# Reading an antibody interface, change by change

The starting design is an antibody Fv set against a largely helical site on its target, a TubC N-terminal docking domain-containing protein from Actinomycetota.

Target sequence: MQIHVEEQNHLDDLLAFLRRIGCIALRVDGSTLEVHVPETTNERAERLELRAYLSSWQARHPEAETKLLS

Starting design: VH: EVQLVESGGGLVQPGGSLRLSCAASGFTSRVYEYHWVRQAPGKGLEWVASIQSRTGSTYYADSVKGRFTISADTSKNTAYLQMNSLRAEDTAVYYCARTDFFPGALSELLYWGQGTLVTVSS VL: DIQMTQSPSSLSASVGDRVTITCRASQSIGGYLAWYQQKPGKAPKLLIYSASKLQSGVPSRFSGSRSGTDFTLTISSLQPEDFATYYCQQDYDYSKGILTFGQGTKVEIK

Predicted structure:
Amino acid sequence: MQIHVEEQNHLDDLLAFLRRIGCIALRVDGSTLEVHVPETTNERAERLELRAYLSSWQARHPEAETKLLS
Amino acid sequence: EVQLVESGGGLVQPGGSLRLSCAASGFTSRVYEYHWVRQAPGKGLEWVASIQSRTGSTYYADSVKGRFTISADTSKNTAYLQMNSLRAEDTAVYYCARTDFFPGALSELLYWGQGTLVTVSS
Amino acid sequence: DIQMTQSPSSLSASVGDRVTITCRASQSIGGYLAWYQQKPGKAPKLLIYSASKLQSGVPSRFSGSRSGTDFTLTISSLQPEDFATYYCQQDYDYSKGILTFGQGTKVEIK
Repeated sequence: MQIHVEEQNHLDDLLAFLRRIGCIALRVDGSTLEVHVPETTNERAERLELRAYLSSWQARHPEAETKLLS
Repeated sequence: EVQLVESGGGLVQPGGSLRLSCAASGFTSRVYEYHWVRQAPGKGLEWVASIQSRTGSTYYADSVKGRFTISADTSKNTAYLQMNSLRAEDTAVYYCARTDFFPGALSELLYWGQGTLVTVSS
Repeated sequence: DIQMTQSPSSLSASVGDRVTITCRASQSIGGYLAWYQQKPGKAPKLLIYSASKLQSGVPSRFSGSRSGTDFTLTISSLQPEDFATYYCQQDYDYSKGILTFGQGTKVEIK
């Protein structure tokens, strides 16, 4: 799954956060992260879990602009 | 109902060792961290160590690096703090705390035990 | 490393007073700040997370705010059960895994 992040400082912060909680996360380019949530039963469960993590991160970064890409 | 219970505190001589335990019950989160936070008599809170449930990554305050080891047994829902080369300044109440990351929003030290006293004295 | 400086170290107030406690971070920490209440002989209790979010079950008289690196805990009308010590705590440096508490603010009855 990919996440678009408008600002590089927010992208770096989100990358560190996702790695802290055990996600496999990689910078694809200057505005995009590739993310996998391990130990999920299917893609729907993975997406729900990732959305919960993004919501938690976003609460601490209300100014950040992110989009979970399909 | 969620609960954290610390044990293993006591009196120990300088240079000695002690192992603290934190038994967790009632928790359902898949992704969490255990933390040890200590408080010397009449003093403020000091973070000591953390361990991440998914990665097993460990983190230590500079004051305890090389002397203390945090670990966890997820099958027993228990965290441990092995304390070696103890010093008088390690005298404190040691709290176990927990951060749950899923399902969302529970990211700070939400859950705390009642603490266990460690006294390091000749 | 990030240092958290709380002020005041203690204050005296009466029931019904508005109380303000300040915490300053030594560098930008975004919204990665929590507030805890601790009563004597008890474990700390989370009040505010993400700088301004009220934890479930915490009375609405508690609020948190942020201006740059300055963070504020406000009790709008102090109650008898609010006499305690309050700590701020940052967890921004999560790539290093470091948590840092302020030194605490004791709120005493006048």

The prefixes H: and L: mark the binder's heavy and light chains, each numbered sequentially rather than by an antibody scheme. Unprefixed residues belong to the target. Every structure and binding effect here comes from computation, not measurement.

Initially, H:Arg30 and H:Arg54 form salt bridges with Glu49, H:Glu33 with Arg20, and H:Glu108 with Arg60. H:Phe101 rests on Ile21 and H:Phe102 on the helix bearing Tyr53, while L:Tyr32 and L:Tyr94 hydrogen-bond to Asp13. Each candidate is built on the baseline, the best design so far, and compared with it.

## 1. Heavy-chain position 54

Could you tell me whether H:p.Arg54Leu is likely to hurt the interaction? Yes, it is predicted to hurt, and the baseline stays.

In CDR-H2, the arginine pairs with Glu49, hydrogen-bonds to the Ile21 backbone and lies against Gly22 and Pro38. With leucine, no reliable pose emerges. Its short, uncharged side chain can supply neither polar interaction, which probably explains the loss.

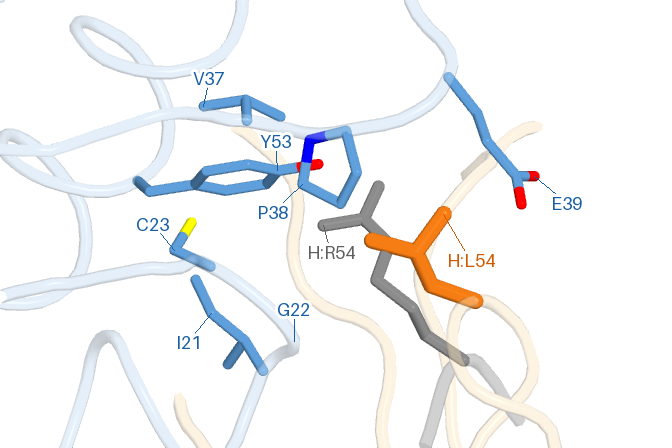
H:p.Arg54Leu near Ile21, Gly22 and Pro38, with the old side chain gray, the new one orange and target residues blue. Each close-up shows one of several predicted models, with close polar atoms joined by dashes; a bond that most other predictions lack is treated as absent in the text.

## 2. Heavy-chain positions 52 and 102

Does the candidate with H:p.Gln52Asn and H:p.Phe102Pro show enhanced affinity? Yes, predicted affinity rises, and both changes enter the baseline.

The shorter H:Asn52 keeps glutamine's hydrogen bond to the Arg20 backbone. In CDR-H3, proline retains phenylalanine's packing on Ala52 and Tyr53 but leaves Glu49. New hydrogen bonds join H:Arg54 to Tyr53 and the H:Pro103 backbone to Ser56. Proline may steady the loop, though neither change is tested alone.

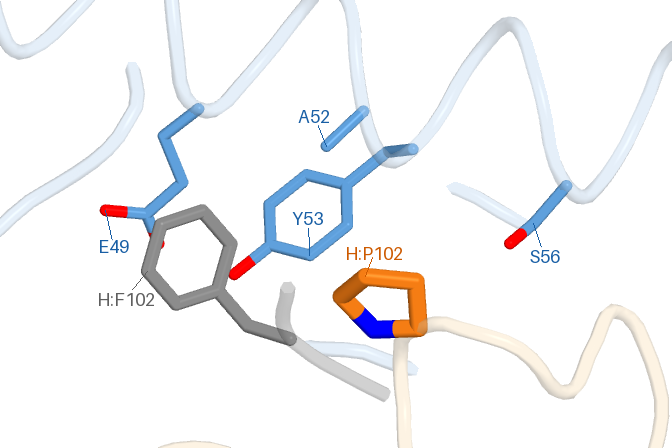
H:p.Phe102Pro beside Glu49, Ala52, Tyr53 and Ser56.

## 3. Heavy-chain position 101 and light-chain position 94

Do H:p.Phe101Leu and L:p.Tyr94Gly impair binding? Yes, modelled binding is impaired, so neither is kept.

H:Leu101 still covers Ile21 and Tyr53, and adds Phe17. In CDR-L3, glycine preserves the backbone hydrogen bond to Arg20 but gives up tyrosine's packing on Ala16, Phe17 and Arg20. H:Tyr59 also leaves Arg20. Removing a whole side chain plausibly costs packing, although the leucine may share responsibility.

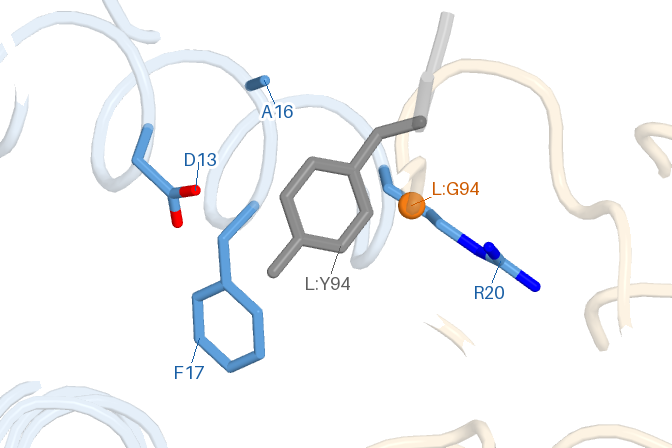
L:p.Tyr94Gly beside Ala16, Phe17 and Arg20.

## 4. Heavy-chain positions 59 and 107

Would you expect H:p.Tyr59Glu with H:p.Ser107Met to hurt? Yes, the predicted interaction weakens, and the baseline stands.

The CDR-H2 tyrosine lies against Arg20, whereas glutamate finds no lasting partner despite its complementary charge. Methionine reaches Arg60, where serine had no steady contact. Elsewhere, H:Pro102 loses Ala52, H:Pro103 its bond to Ser56, and L:Tyr32 its packing on Asp13. Arg20 may prefer a ring here, but the two changes cannot be separated.

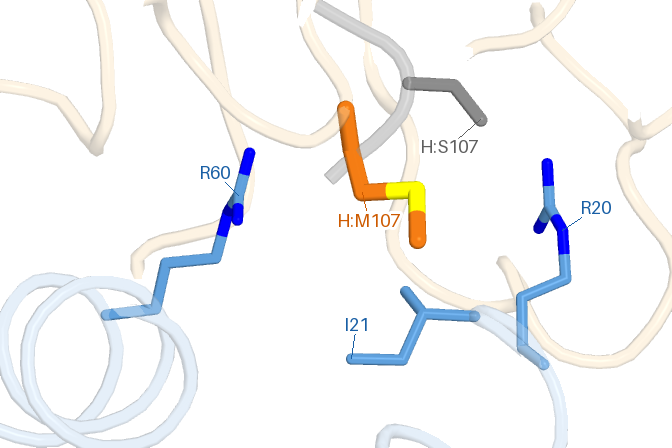
H:p.Ser107Met with Arg20, Ile21 and Arg60, the old binder laid onto the new pose.

## 5. Heavy-chain position 33 and light-chain position 50

Does combining H:p.Glu33Tyr and L:p.Ser50Glu enhance affinity? No, predicted affinity is greatly diminished, and both are dropped.

In the baseline, H:Glu33 of CDR-H1 forms a salt bridge with Arg20, and L:Ser50 of CDR-L2 touches and hydrogen-bonds to Arg60. The candidate cannot be placed on the target with confidence. Tyrosine removes a charge partner, while glutamate may crowd an arginine already paired with H:Glu108. Either could be responsible.

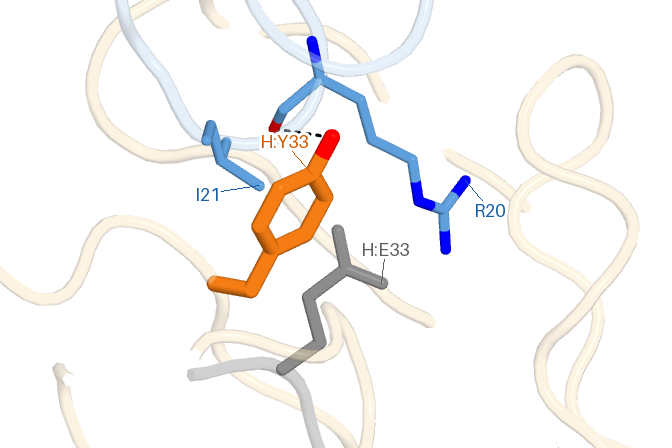
H:p.Glu33Tyr near Arg20 and Ile21.

## 6. Heavy-chain position 101

Does H:p.Phe101His impair binding? Yes, computed binding suffers, so phenylalanine stays.

Histidine keeps the packing on Tyr53 and adds a hydrogen bond to it, but loses Ile21. L:Tyr94 gains a bond to the Asp13 backbone, while L:Tyr32 and L:Ser50 lose packing on Asp13 and Arg60, respectively. This patch seems to suit a nonpolar ring better: burying a polar one costs interactions with water that new hydrogen bonds may not repay.

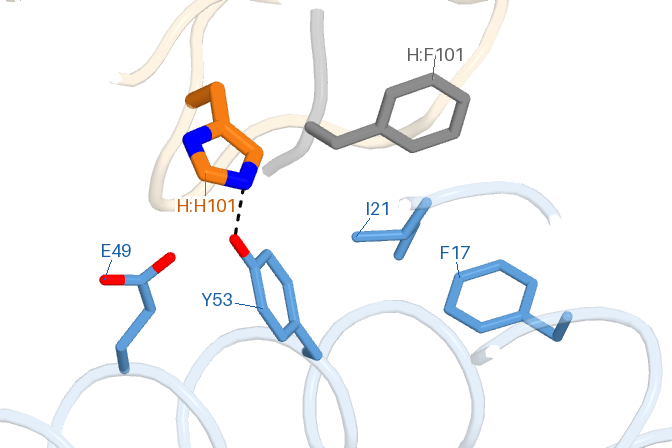
H:p.Phe101His among Phe17, Ile21, Glu49 and Tyr53.

## 7. Light-chain positions 31 and 94

Could you say whether L:p.Gly31Asn with L:p.Tyr94Leu is likely to hurt? No, the pair is predicted to help, and both join the baseline.

Where glycine had no stable contact, the CDR-L1 asparagine packs against Arg60 and hydrogen-bonds to its backbone. L:Leu94 gives up tyrosine's packing on Ala16 and Arg20 but keeps the backbone bond to Arg20. Unlike the earlier glycine, it still covers Phe17. A modest hydrophobic side chain may suffice there, though the credit belongs to the pair.

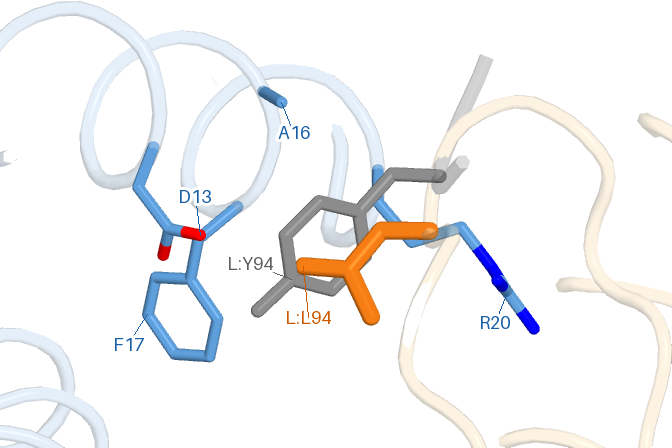
L:p.Tyr94Leu beside Ala16, Phe17 and Arg20.

## 8. Heavy-chain position 110

Does H:p.Leu110Gln give enhanced affinity over the baseline? No, predicted affinity is comparable, and leucine is retained.

Neither side chain at this CDR-H3 position engages the target steadily, which is presumably why trading a hydrophobic group for a polar one matters so little.

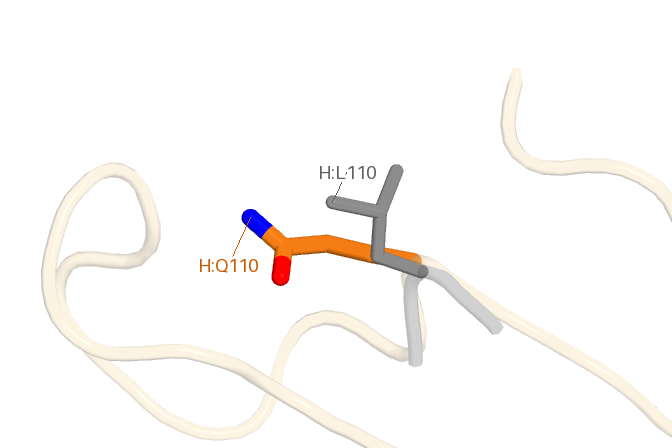
H:p.Leu110Gln, with no target residue close enough to be drawn.

## 9. Heavy-chain positions 31 and 105

Do H:p.Val31Ile and H:p.Ala105Pro impair binding? Yes, the model shows weaker binding, and neither carries forward.

In CDR-H1, valine touches Ile21, but isoleucine meets Tyr53 instead. In CDR-H3, proline keeps alanine's contact with Arg60 and loses Ser56. H:Arg30 gains a salt bridge to Glu39, H:Arg54 a bond to the Pro38 backbone, and H:Phe101 contact with Ser56. However, H:Arg54 loses its salt bridge to Glu49, which may outweigh those gains.

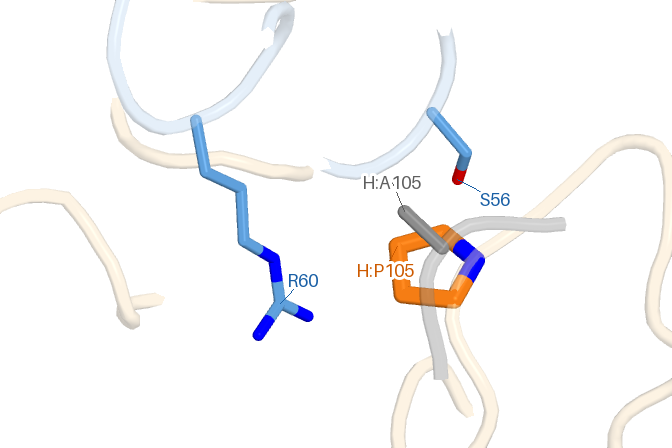
H:p.Ala105Pro beside Ser56 and Arg60.

## 10. Heavy-chain position 31 and light-chain position 97

Would you say H:p.Val31Leu with L:p.Gly97Pro is likely to hurt? Yes, the predicted harm is large, and the baseline holds.

Like isoleucine, H:Leu31 trades Ile21 for Tyr53. The CDR-L3 proline presses on Arg20, which glycine only grazes, and L:Ser50 gains Ala59. Meanwhile Arg20 loses H:Tyr59 and its bond to the L:Leu94 backbone. Proline may distort the loop, or position 31 may lack room; neither idea is tested alone.

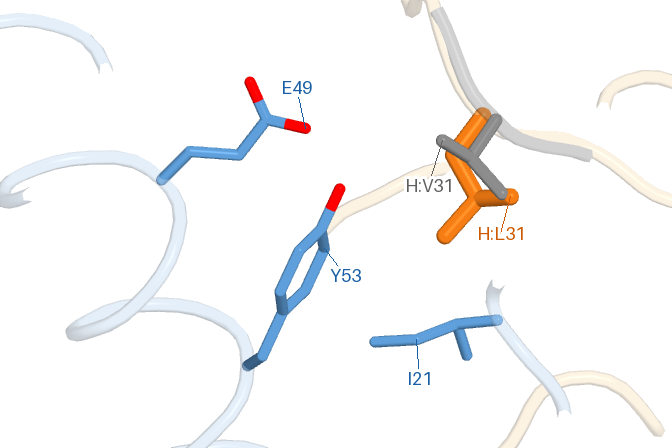
H:p.Val31Leu near Ile21, Glu49 and Tyr53.

## 11. Heavy-chain position 59

Does H:p.Tyr59Trp show enhanced affinity? Yes, computed affinity is enhanced, and tryptophan enters the baseline.

Both rings lie against Arg20. Tryptophan's broader, electron-rich face probably suits the arginine better, through packing and cation–π attraction. Other contacts shift too: H:Phe101 leaves Ile21 and gains Ala52, which H:Pro102 releases, while H:Ala105 picks up Ile21 and H:Arg30 packs on Glu49.

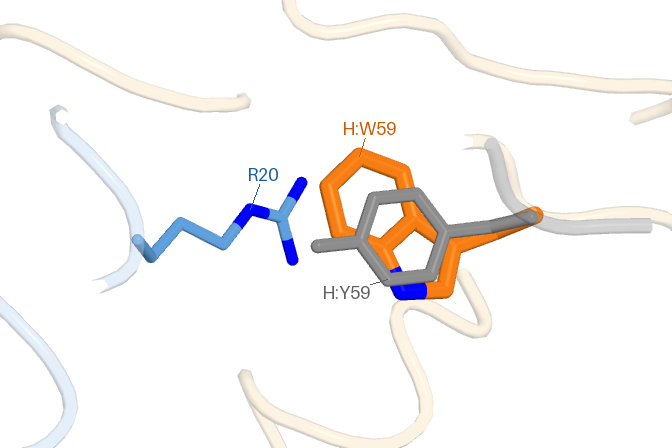
H:p.Tyr59Trp beside Arg20.

## 12. Light-chain positions 32 and 94

Do L:p.Tyr32Asn and L:p.Leu94Met impair binding? Yes, predicted binding is severely impaired, and both are discarded.

The CDR-L1 tyrosine hydrogen-bonds to Asp13 and His61 while resting on Arg60 and His61. Asparagine offers only a hydrogen bond to Arg60. Methionine preserves leucine's contacts and adds packing on Arg20. H:Arg30 gains a salt bridge to Glu39, but the H:Ala105 backbone loses its bond to Ser56. The missing tyrosine looks the likelier cause.

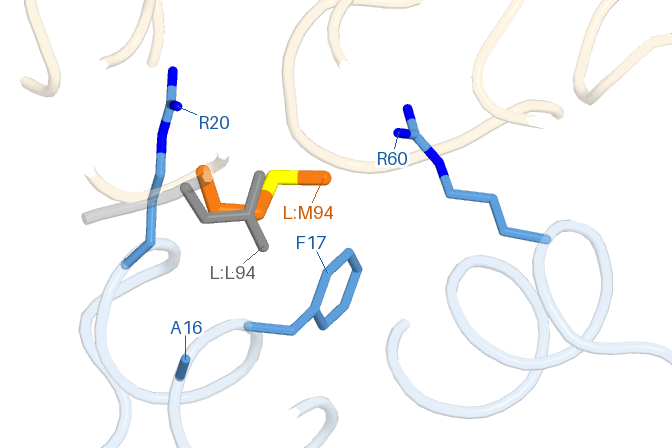
L:p.Leu94Met with Ala16, Phe17, Arg20 and Arg60.

## 13. Light-chain position 32

Could you tell me whether L:p.Tyr32Leu alone is likely to hurt? Yes, it is expected to hurt badly, so tyrosine remains.

Leucine still touches Arg60 but loses Asp13 and His61. The heavy chain gains packing on Glu39, Glu49 and Ala52, yet H:Arg54 loses its bond to Tyr53, and H:Ala105 lets go of Tyr53 and Ser56. Neither asparagine nor leucine combines a ring with a far-reaching hydroxyl, which is probably what this position needs.

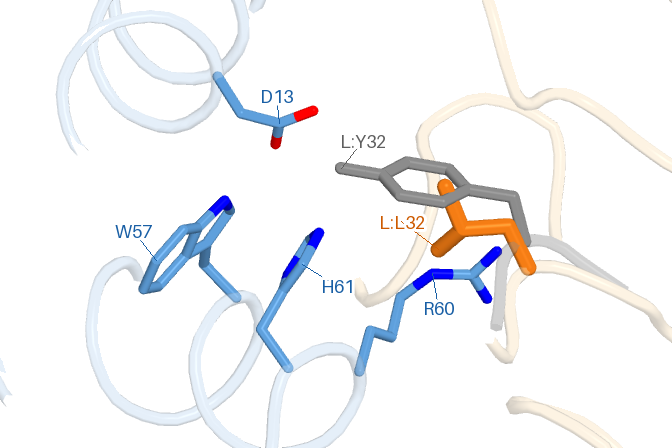
L:p.Tyr32Leu among Asp13, Trp57, Arg60 and His61.

## 14. Light-chain position 49

Does L:p.Tyr49Trp enhance affinity? No, modelled affinity falls sharply, and the baseline is unchanged.

This framework tyrosine only brushes Ala59. Tryptophan packs against it, while neighbouring L:Ser50 loses that contact. So small an exchange does not explain so large a drop, though the extra bulk might disturb nearby loops.

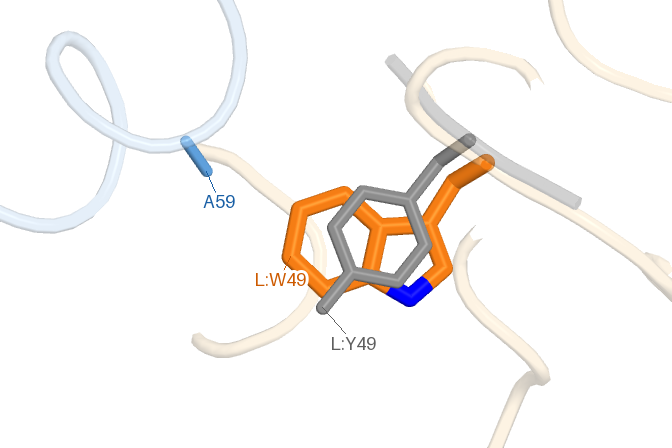
L:p.Tyr49Trp beside Ala59.

## 15. Heavy-chain positions 55 and 59

Do H:p.Thr55His and H:p.Trp59Tyr impair binding? Yes, predicted binding is impaired, and neither is adopted.

In CDR-H2, threonine skims Arg19, Arg20 and Gly22, whereas histidine hydrogen-bonds to the Arg20 backbone. The restored tyrosine still lies on Arg20. H:Phe101 gains Glu49 and H:Pro102 regains Ala52, but H:Ala105 loses Ile21, Tyr53 and Ser56. Undoing the favorable tryptophan could account for the decline, leaving histidine's own effect unknown.

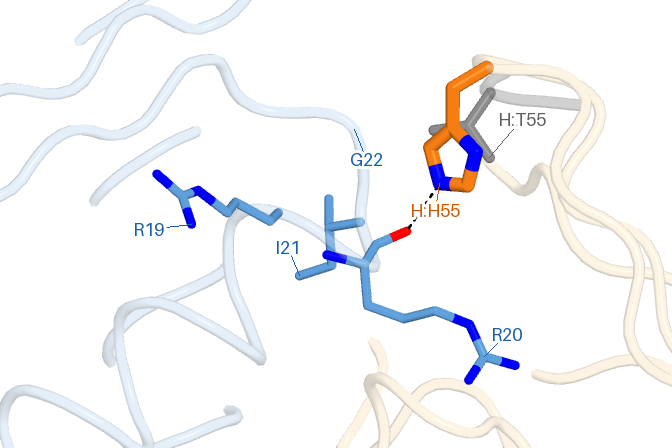
H:p.Thr55His near Arg19, Arg20, Ile21 and Gly22.

## The resulting design

The best design is candidate 11, carrying H:p.Gln52Asn, H:p.Phe102Pro, H:p.Tyr59Trp, L:p.Gly31Asn and L:p.Tyr94Leu. It is predicted to bind far better than the start, with a confidently modelled interface.

Final design: VH: EVQLVESGGGLVQPGGSLRLSCAASGFTSRVYEYHWVRQAPGKGLEWVASINSRTGSTWYADSVKGRFTISADTSKNTAYLQMNSLRAEDTAVYYCARTDFPPGALSELLYWGQGTLVTVSS VL: DIQMTQSPSSLSASVGDRVTITCRASQSIGNYLAWYQQKPGKAPKLLIYSASKLQSGVPSRFSGSRSGTDFTLTISSLQPEDFATYYCQQDYDLSKGILTFGQGTKVEIK

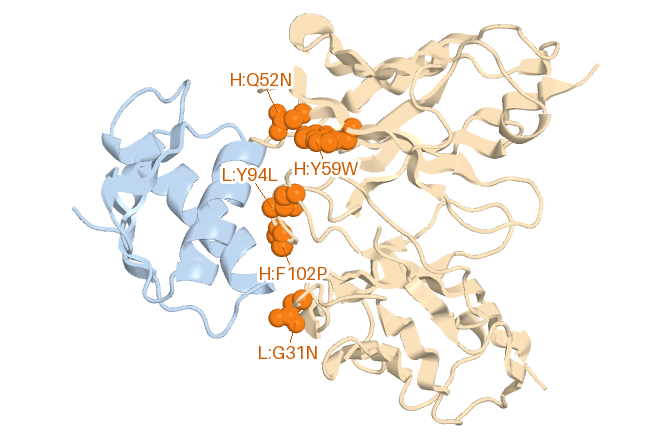
The whole final complex, target pale blue and binder pale orange, with side chains that differ from the start as orange spheres.

## What this target wants

The predictions favor surrounding the target's Arg20 and Arg60. Arg20 takes an acid at H:33, a broad aromatic ring at H:59, and hydrogen bonds from H:Asn52 and the L:Leu94 backbone. Arg60 takes acids at H:108 and L:91, with L:Asn31 and L:Ser50 alongside. Tyrosine at L:32 links that region to Asp13 and His61, while arginines at H:30 and H:54 pair with Glu49.

Across Phe17, Ile21, Ala52 and Tyr53, the models favor nonpolar side chains: H:Phe101, H:Ala105, H:Leu106 and L:Leu94.

They disfavor leucine at H:54, losing the tyrosine at L:32, histidine at H:101 and tryptophan at L:49. Enlarging H:Val31, removing the charge at H:33 and stripping L:94 to glycine also look unfavorable, though each appears only alongside another change. A new contact is no guarantee of better predicted binding, especially when established ones are lost in the exchange.